Q: The target is a PF11148 family protein from Peptoniphilus: MITKRSVRFRLKDETAKVFSVTFDNPKEDIKQADIAAFNSFVMENDIFRPYGAKVASLVGAELVTVTRTDIK

The starting binder is a nanobody, numbered sequentially along its chain: QVQLVESGGGLVQAGGSLRLSCTASGYTFNPDFTAWYRQAPGKERELVAAISKDDRTKYADSVKGRFTISRDNTKNTVSLQMDSLKPEDTAVYYCNAILRDLRTETLHGFWGQGTQVTVSS

How does it sit?

A: Binder L107 and G109, in CDR3, hydrogen-bond backbone to backbone with T22 on a target strand, while I98 and W111 rest against target V21, F48 and F23. CDR1 and CDR2 cover the target's F41 helix and the loop after it. All structures and outcomes here are computed, not measured. Each mutant is compared with the working design, the best so far.

Q: In CDR3, R100 hydrogen-bonds to target P50, and L107 lies against target F19, V21 and P50. Is R100Q with L107N an improvement or a regression?

A: A predicted regression. Q100 keeps the hydrogen bond and N107 adds bonds to target S20, but both stop leaning on P50, and F19 is uncovered. Polar bonds apparently don't repay the lost nonpolar contact.

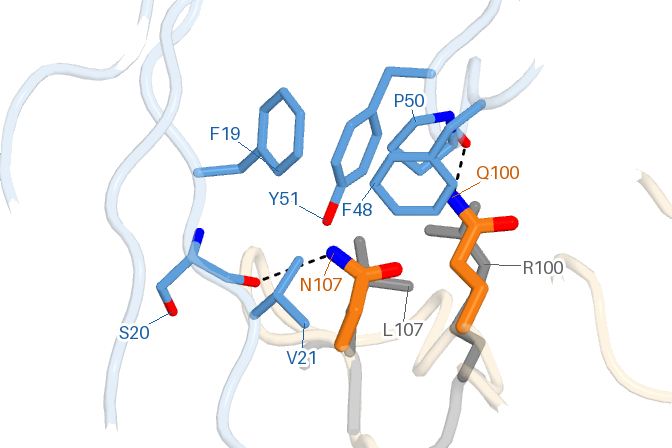
L107N and R100Q near target F19, V21 and P50, with old side chains gray, new ones orange and target residues blue. In every panel, a dashed line is a polar contact in that particular model; the text goes by what most predictions agree on, which may be fewer bonds.

Q: N96, in CDR3, only grazes target F23. Does the N96I mutant bind more tightly?

A: Yes, it is predicted to, and it becomes the working design. I96 meets target F23 and F41, and this fuller contact with the aromatic rings probably explains the gain.

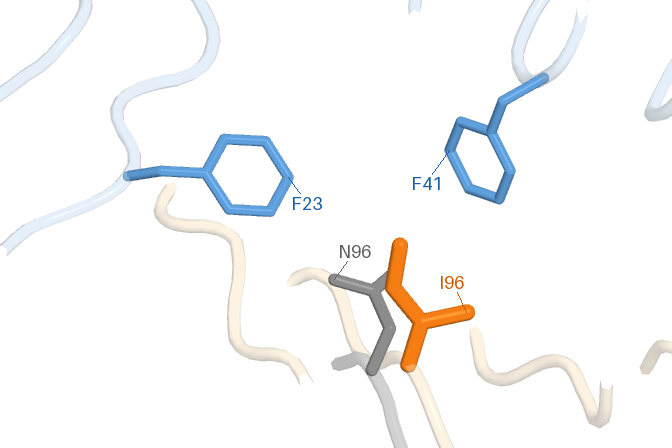
N96I beside target F23 and F41.

Q: R100 bonds to target P50, L107 covers the strand, and G109 pairs with target T22. Do R100W, L107M and G109R together damage the interface?

A: Yes, predicted binding suffers badly, and no reliable pose emerges. Arginine may crowd the strand pairing, but any of these replacements could be responsible.

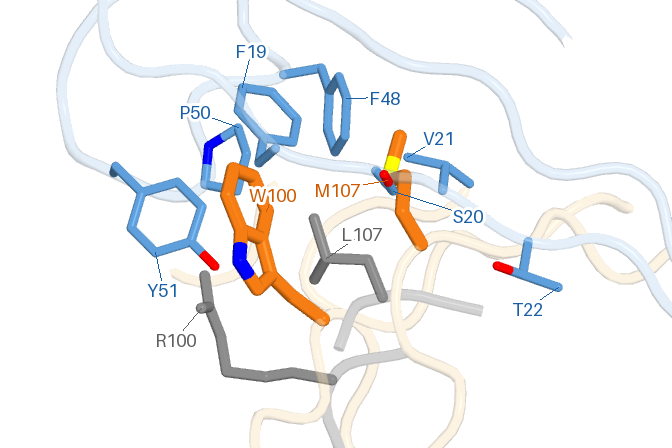
L107M and R100W laid onto the earlier design's pose, near target F19, V21 and P50.

Q: In CDR2, S52 and R56 touch target I47, with R56 close to target R49. Is S52N with R56D predicted to be the better binder?

A: Yes, predicted better, and both are kept. N52 hydrogen-bonds to the backbone of I47, and D56 forms a salt bridge with R49. Turning repulsion into attraction probably helps, though the replacements aren't tested separately.

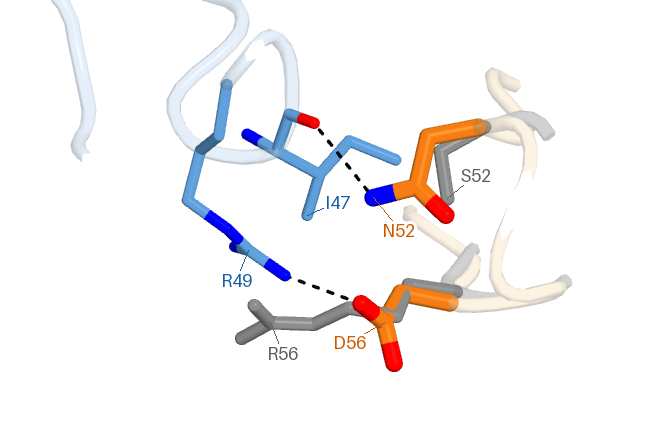
R56D and S52N beside target I47 and R49.

Q: N52 now bonds to target I47, while E105 in CDR3 brushes target Y51. True or false: N52W with E105W weakens binding.

A: True, it is predicted to be much weaker. W52 keeps the bond and leans on I47, but W105 finds no steady partner, and framework Y37 loses its hydrogen bonds to target E44 and N45. The added bulk may unsettle the fit.

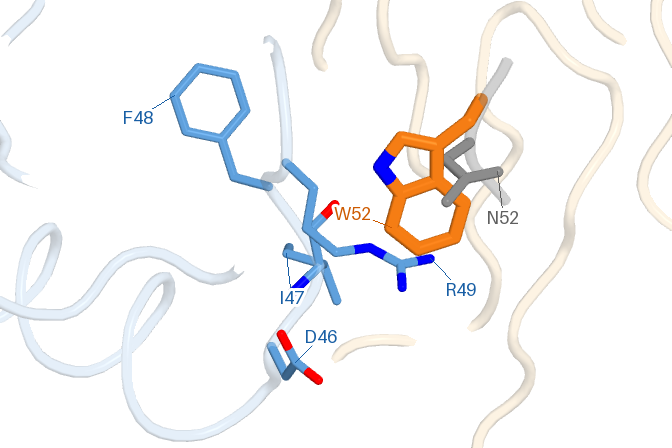
N52W beside target D46, I47, F48 and R49.

Q: T57 in CDR2 skims target I47, and L107 and G109 hold the target strand. What follows from T57Q, L107S and G109Y?

A: Decline, and a steep one in the prediction, with no trustworthy pose. Serine gives up leucine's nonpolar surface and tyrosine may not fit at 109, but the causes can't be separated.

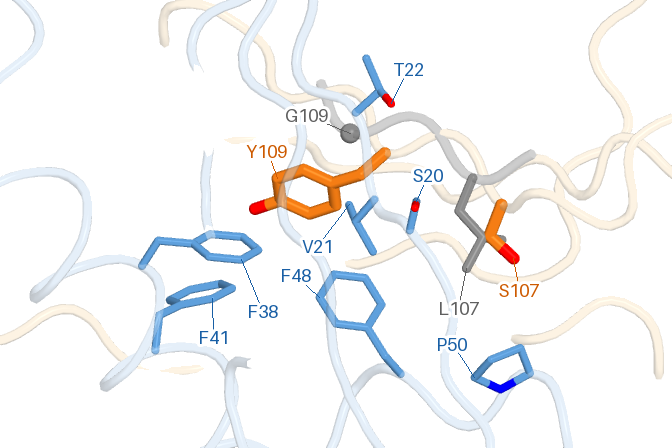
L107S and G109Y near target V21, T22, F38 and F41.

Q: F33 in CDR1 contacts target F41, N45, I47 and F48, and K58 in CDR2 forms a salt bridge with target D46. Is F33L with K58Y a step forward or back?

A: A step back, as modelled, and the pose shifts. L33 keeps its nonpolar partners but leaves N45. Y58 trades the salt bridge for contact with target F41 and N45, and binder Y37 loses its hydrogen bonds. Those polar losses may be the cost.

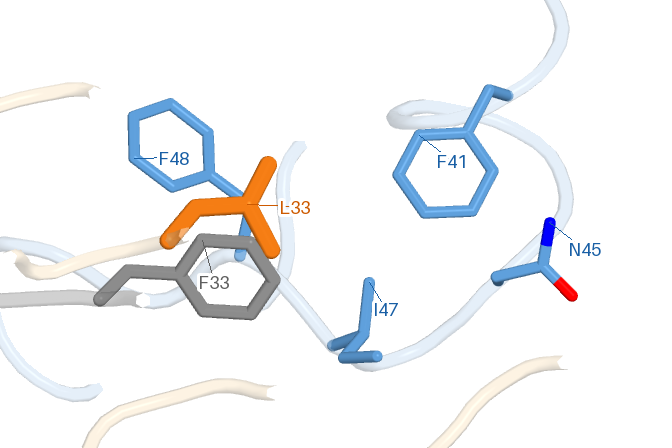
F33L among target F41, N45, I47 and F48.

Q: I98 sits against target V21, F41 and F48, and G109 pairs with target T22. Does I98Q with G109Q tighten binding?

A: No, predicted binding is far weaker, with no dependable pose. A polar amide probably suits the oily surroundings of 98 poorly, and Q109 may add crowding.

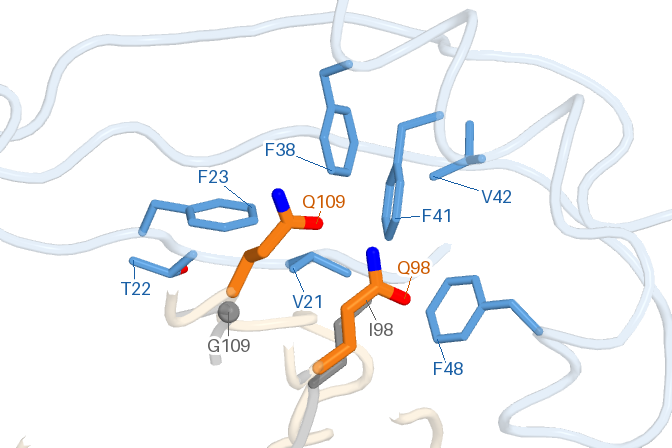
G109Q and I98Q laid onto the earlier design's pose, near target V21, T22, F41 and F48.

Q: Does I98Y alone, at that same nonpolar patch, harm the interface?

A: Yes, binding is expected to suffer severely, and the binder cannot be placed with confidence. This replacement stands alone, so the loss belongs to position 98, where a large ring probably doesn't fit.

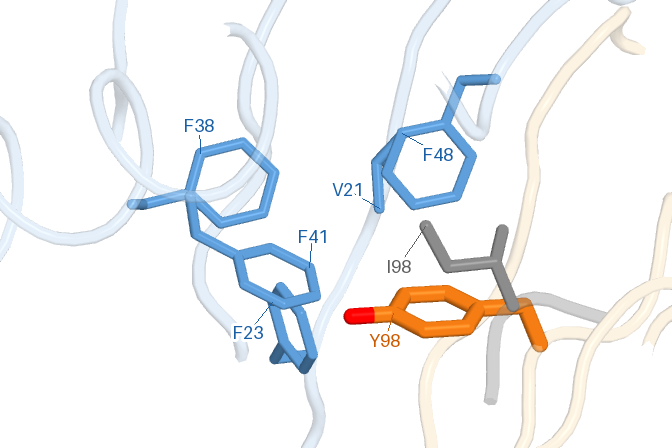
I98Y near target V21, F41 and F48.

Q: I96 touches target F23 and F41, and L107 touches target F19, V21 and P50. Does I96V with L107K make a better binder?

A: No, it is predicted far worse. V96 no longer reaches F23. K107 keeps the strand pairing but exchanges F19 for target Y51, and binder R100 loses its bond to P50. Less aromatic contact and a charge beside nonpolar residues may both contribute.

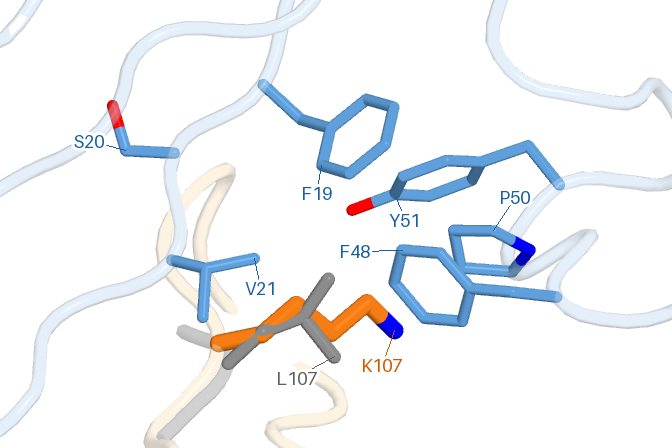
L107K near target F19, V21, P50 and Y51.

Q: I98 and L107 share target V21 as a partner. True or false: I98L with L107K gives a weaker binder.

A: True, far weaker in the prediction. L98 misses target F41, and K107 leaves target F19, V21 and P50 for Y51. Binder Y37 and K58 also lose polar links. Leucine's different branching may matter, but both large losses with L107K cast suspicion on the lysine.

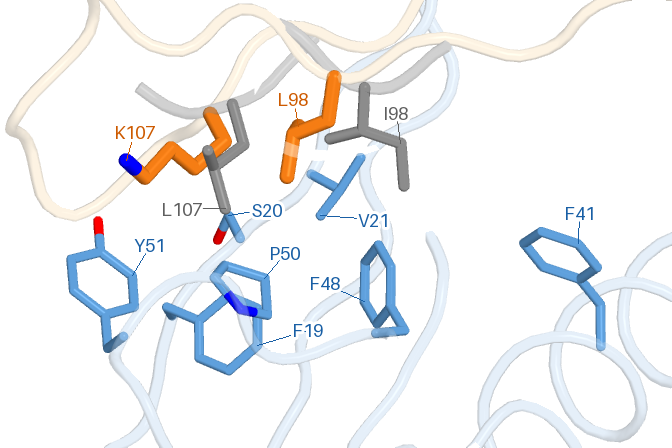
L107K and I98L near target F19, V21, F41 and F48.

Q: E105 lightly touches target Y51, and G109 bonds to target T22. What is the verdict on E105M with G109I?

A: Decline. The predicted drop is large and the pose uncertain. Since E105 contributes little contact, a branched side chain crowding the strand at 109 seems the likelier cause.

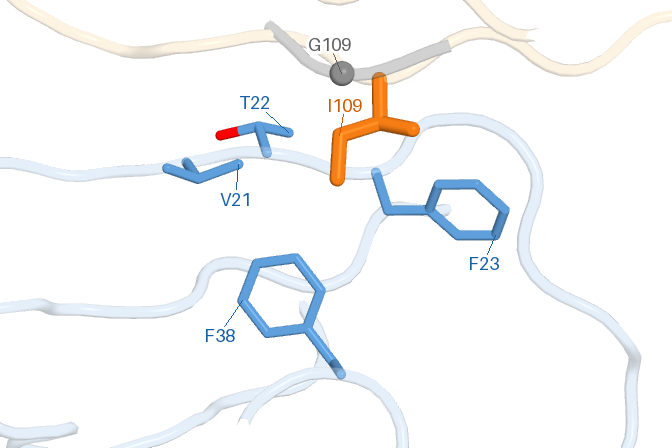
G109I near target V21, T22, F23 and F38.

Q: I98 and L107 cover nonpolar ground from target F19 to F48. Is I98S with L107N an improvement or a regression?

A: A large predicted regression. S98 hardly reaches F48, N107 gains bonds to target S20 but loses F19, and binder Y37 loses its hydrogen bonds. Serine is probably too small and polar for this patch.

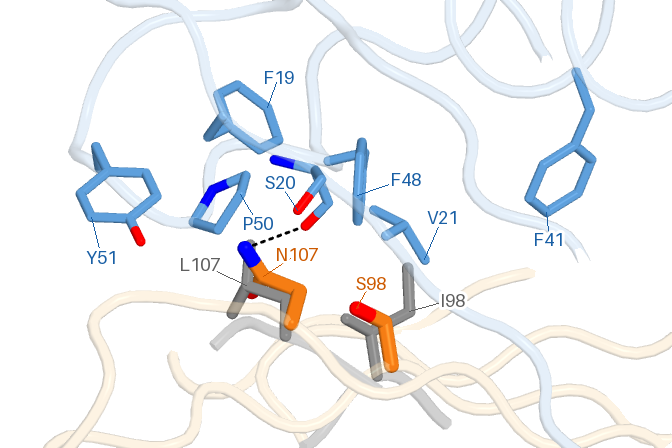
L107N and I98S near target F19, S20, F41 and F48.

Q: F33 lies between the target's helix and loop, and D56 pairs with target R49. Does F33Y with D56N bind more tightly?

A: No, predicted binding is weaker. Y33 adds a hydrogen bond to target N45, but neutral N56 loses the salt bridge. Binder Y37's hydrogen bonds and K58's bridge to target D46 also go, which plausibly outweighs the gain.

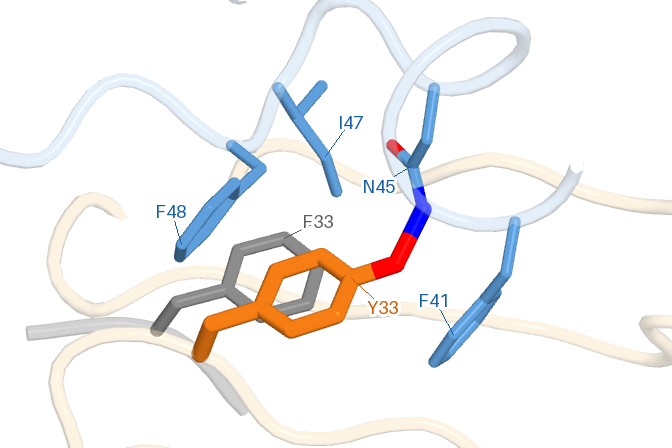
F33Y among target F41, N45, I47 and F48.

Q: L107 covers target F19, V21 and P50, while neighboring F110 only skims target F23. Does L107A with F110V hurt the interface?

A: Yes, binding is predicted to suffer. V110 remains marginal. A107 keeps the strand pairing and F19 but falls short of V21 and P50, which suggests that leucine's reach matters.

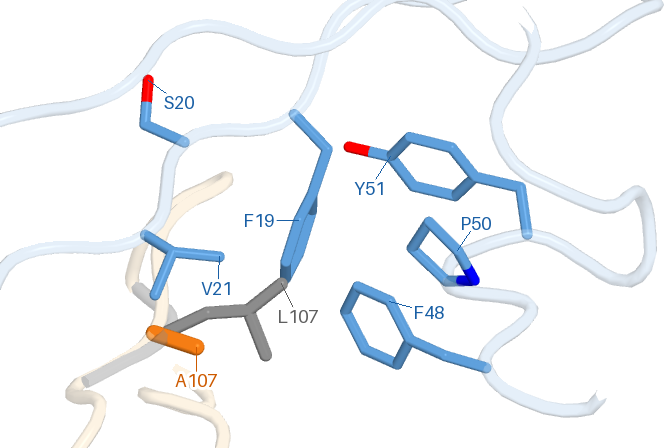
L107A near target F19, V21 and P50.

Q: N30 in CDR1 has no steady target partner, F33 meets target F41, N45, I47 and F48, and G109 bonds to target T22. Do N30I, F33L and G109A make a better binder?

A: Yes, predicted better, and all are carried forward. I30 stays out of contact, while L33 and A109 keep their predecessors' partners. Binder D32 and N52 settle against target F48 and I47, but I96 and I98 let go of target F23 and V21. These contacts don't clearly explain the gain, though they show that leucine is tolerated at 33 and alanine at 109.

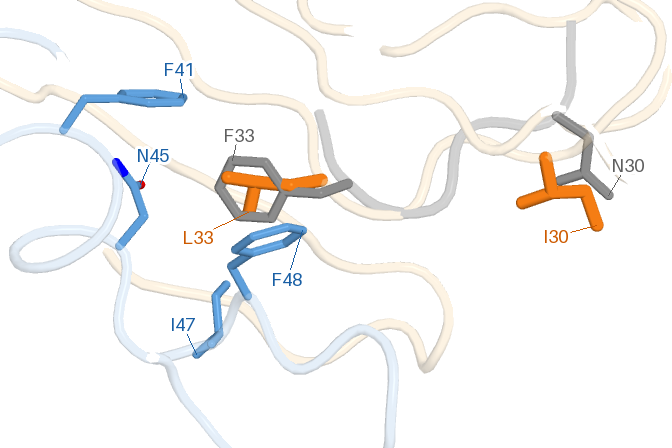
F33L and N30I, with target F41, N45, I47 and F48.

Q: I96 now touches only target F41, and E105 still brushes target Y51. True or false: I96D with E105G weakens binding.

A: False, predicted binding is stronger, and both are kept. D96 still meets F41, and G105 remains peripheral. Binder H108 gains a hydrogen bond to target D24, and W111 gains contact with target F38 and F41. Aspartate beside an aromatic ring is no obvious advantage, so the benefit may come from CDR3 resettling, and neither replacement can take sole credit.

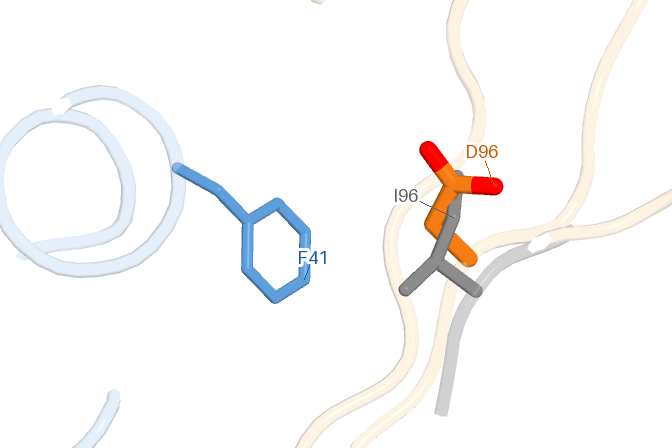
I96D beside target F41.

Q: Which design is best overall?

A: The one carrying N30I, F33L, S52N, R56D, N96D, E105G and G109A. It is predicted to bind far better than the start, with a confidently modelled interface.

Its sequence is: QVQLVESGGGLVQAGGSLRLSCTASGYTFIPDLTAWYRQAPGKERELVAAINKDDDTKYADSVKGRFTISRDNTKNTVSLQMDSLKPEDTAVYYCDAILRDLRTGTLHAFWGQGTQVTVSS

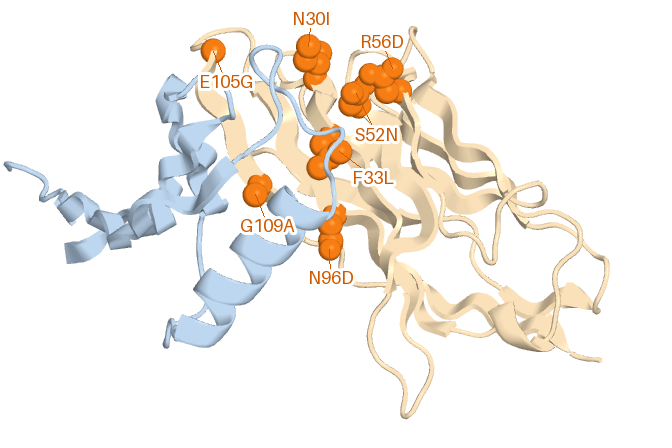
The final complex, with the target pale blue, the binder pale orange and side chains that differ from the start as orange spheres.

Q: What does this target want from a binder?

A: The predictions favor nonpolar cover for target F19, V21, F41, F48 and P50, supplied by binder I98, L107 and leucine or phenylalanine at 33, with W111 against target F23, F38 and F41. They favor backbone pairing with target T22 through 107 and 109, with only glycine or alanine at 109. Position 96 does well touching F41 but need not be hydrophobic.

Around that core, they favor complementary polar groups: binder D56 opposite target R49, K58 opposite target D46, N52 and R100 bonding to the target loop's backbone, and Y37 bonding to target E44 and N45.

They disfavor tyrosine at 98 most directly. On the evidence of combined replacements, they also disfavor polar residues at 98, polar or short ones at 107, bulk at 109, and giving up either salt bridge.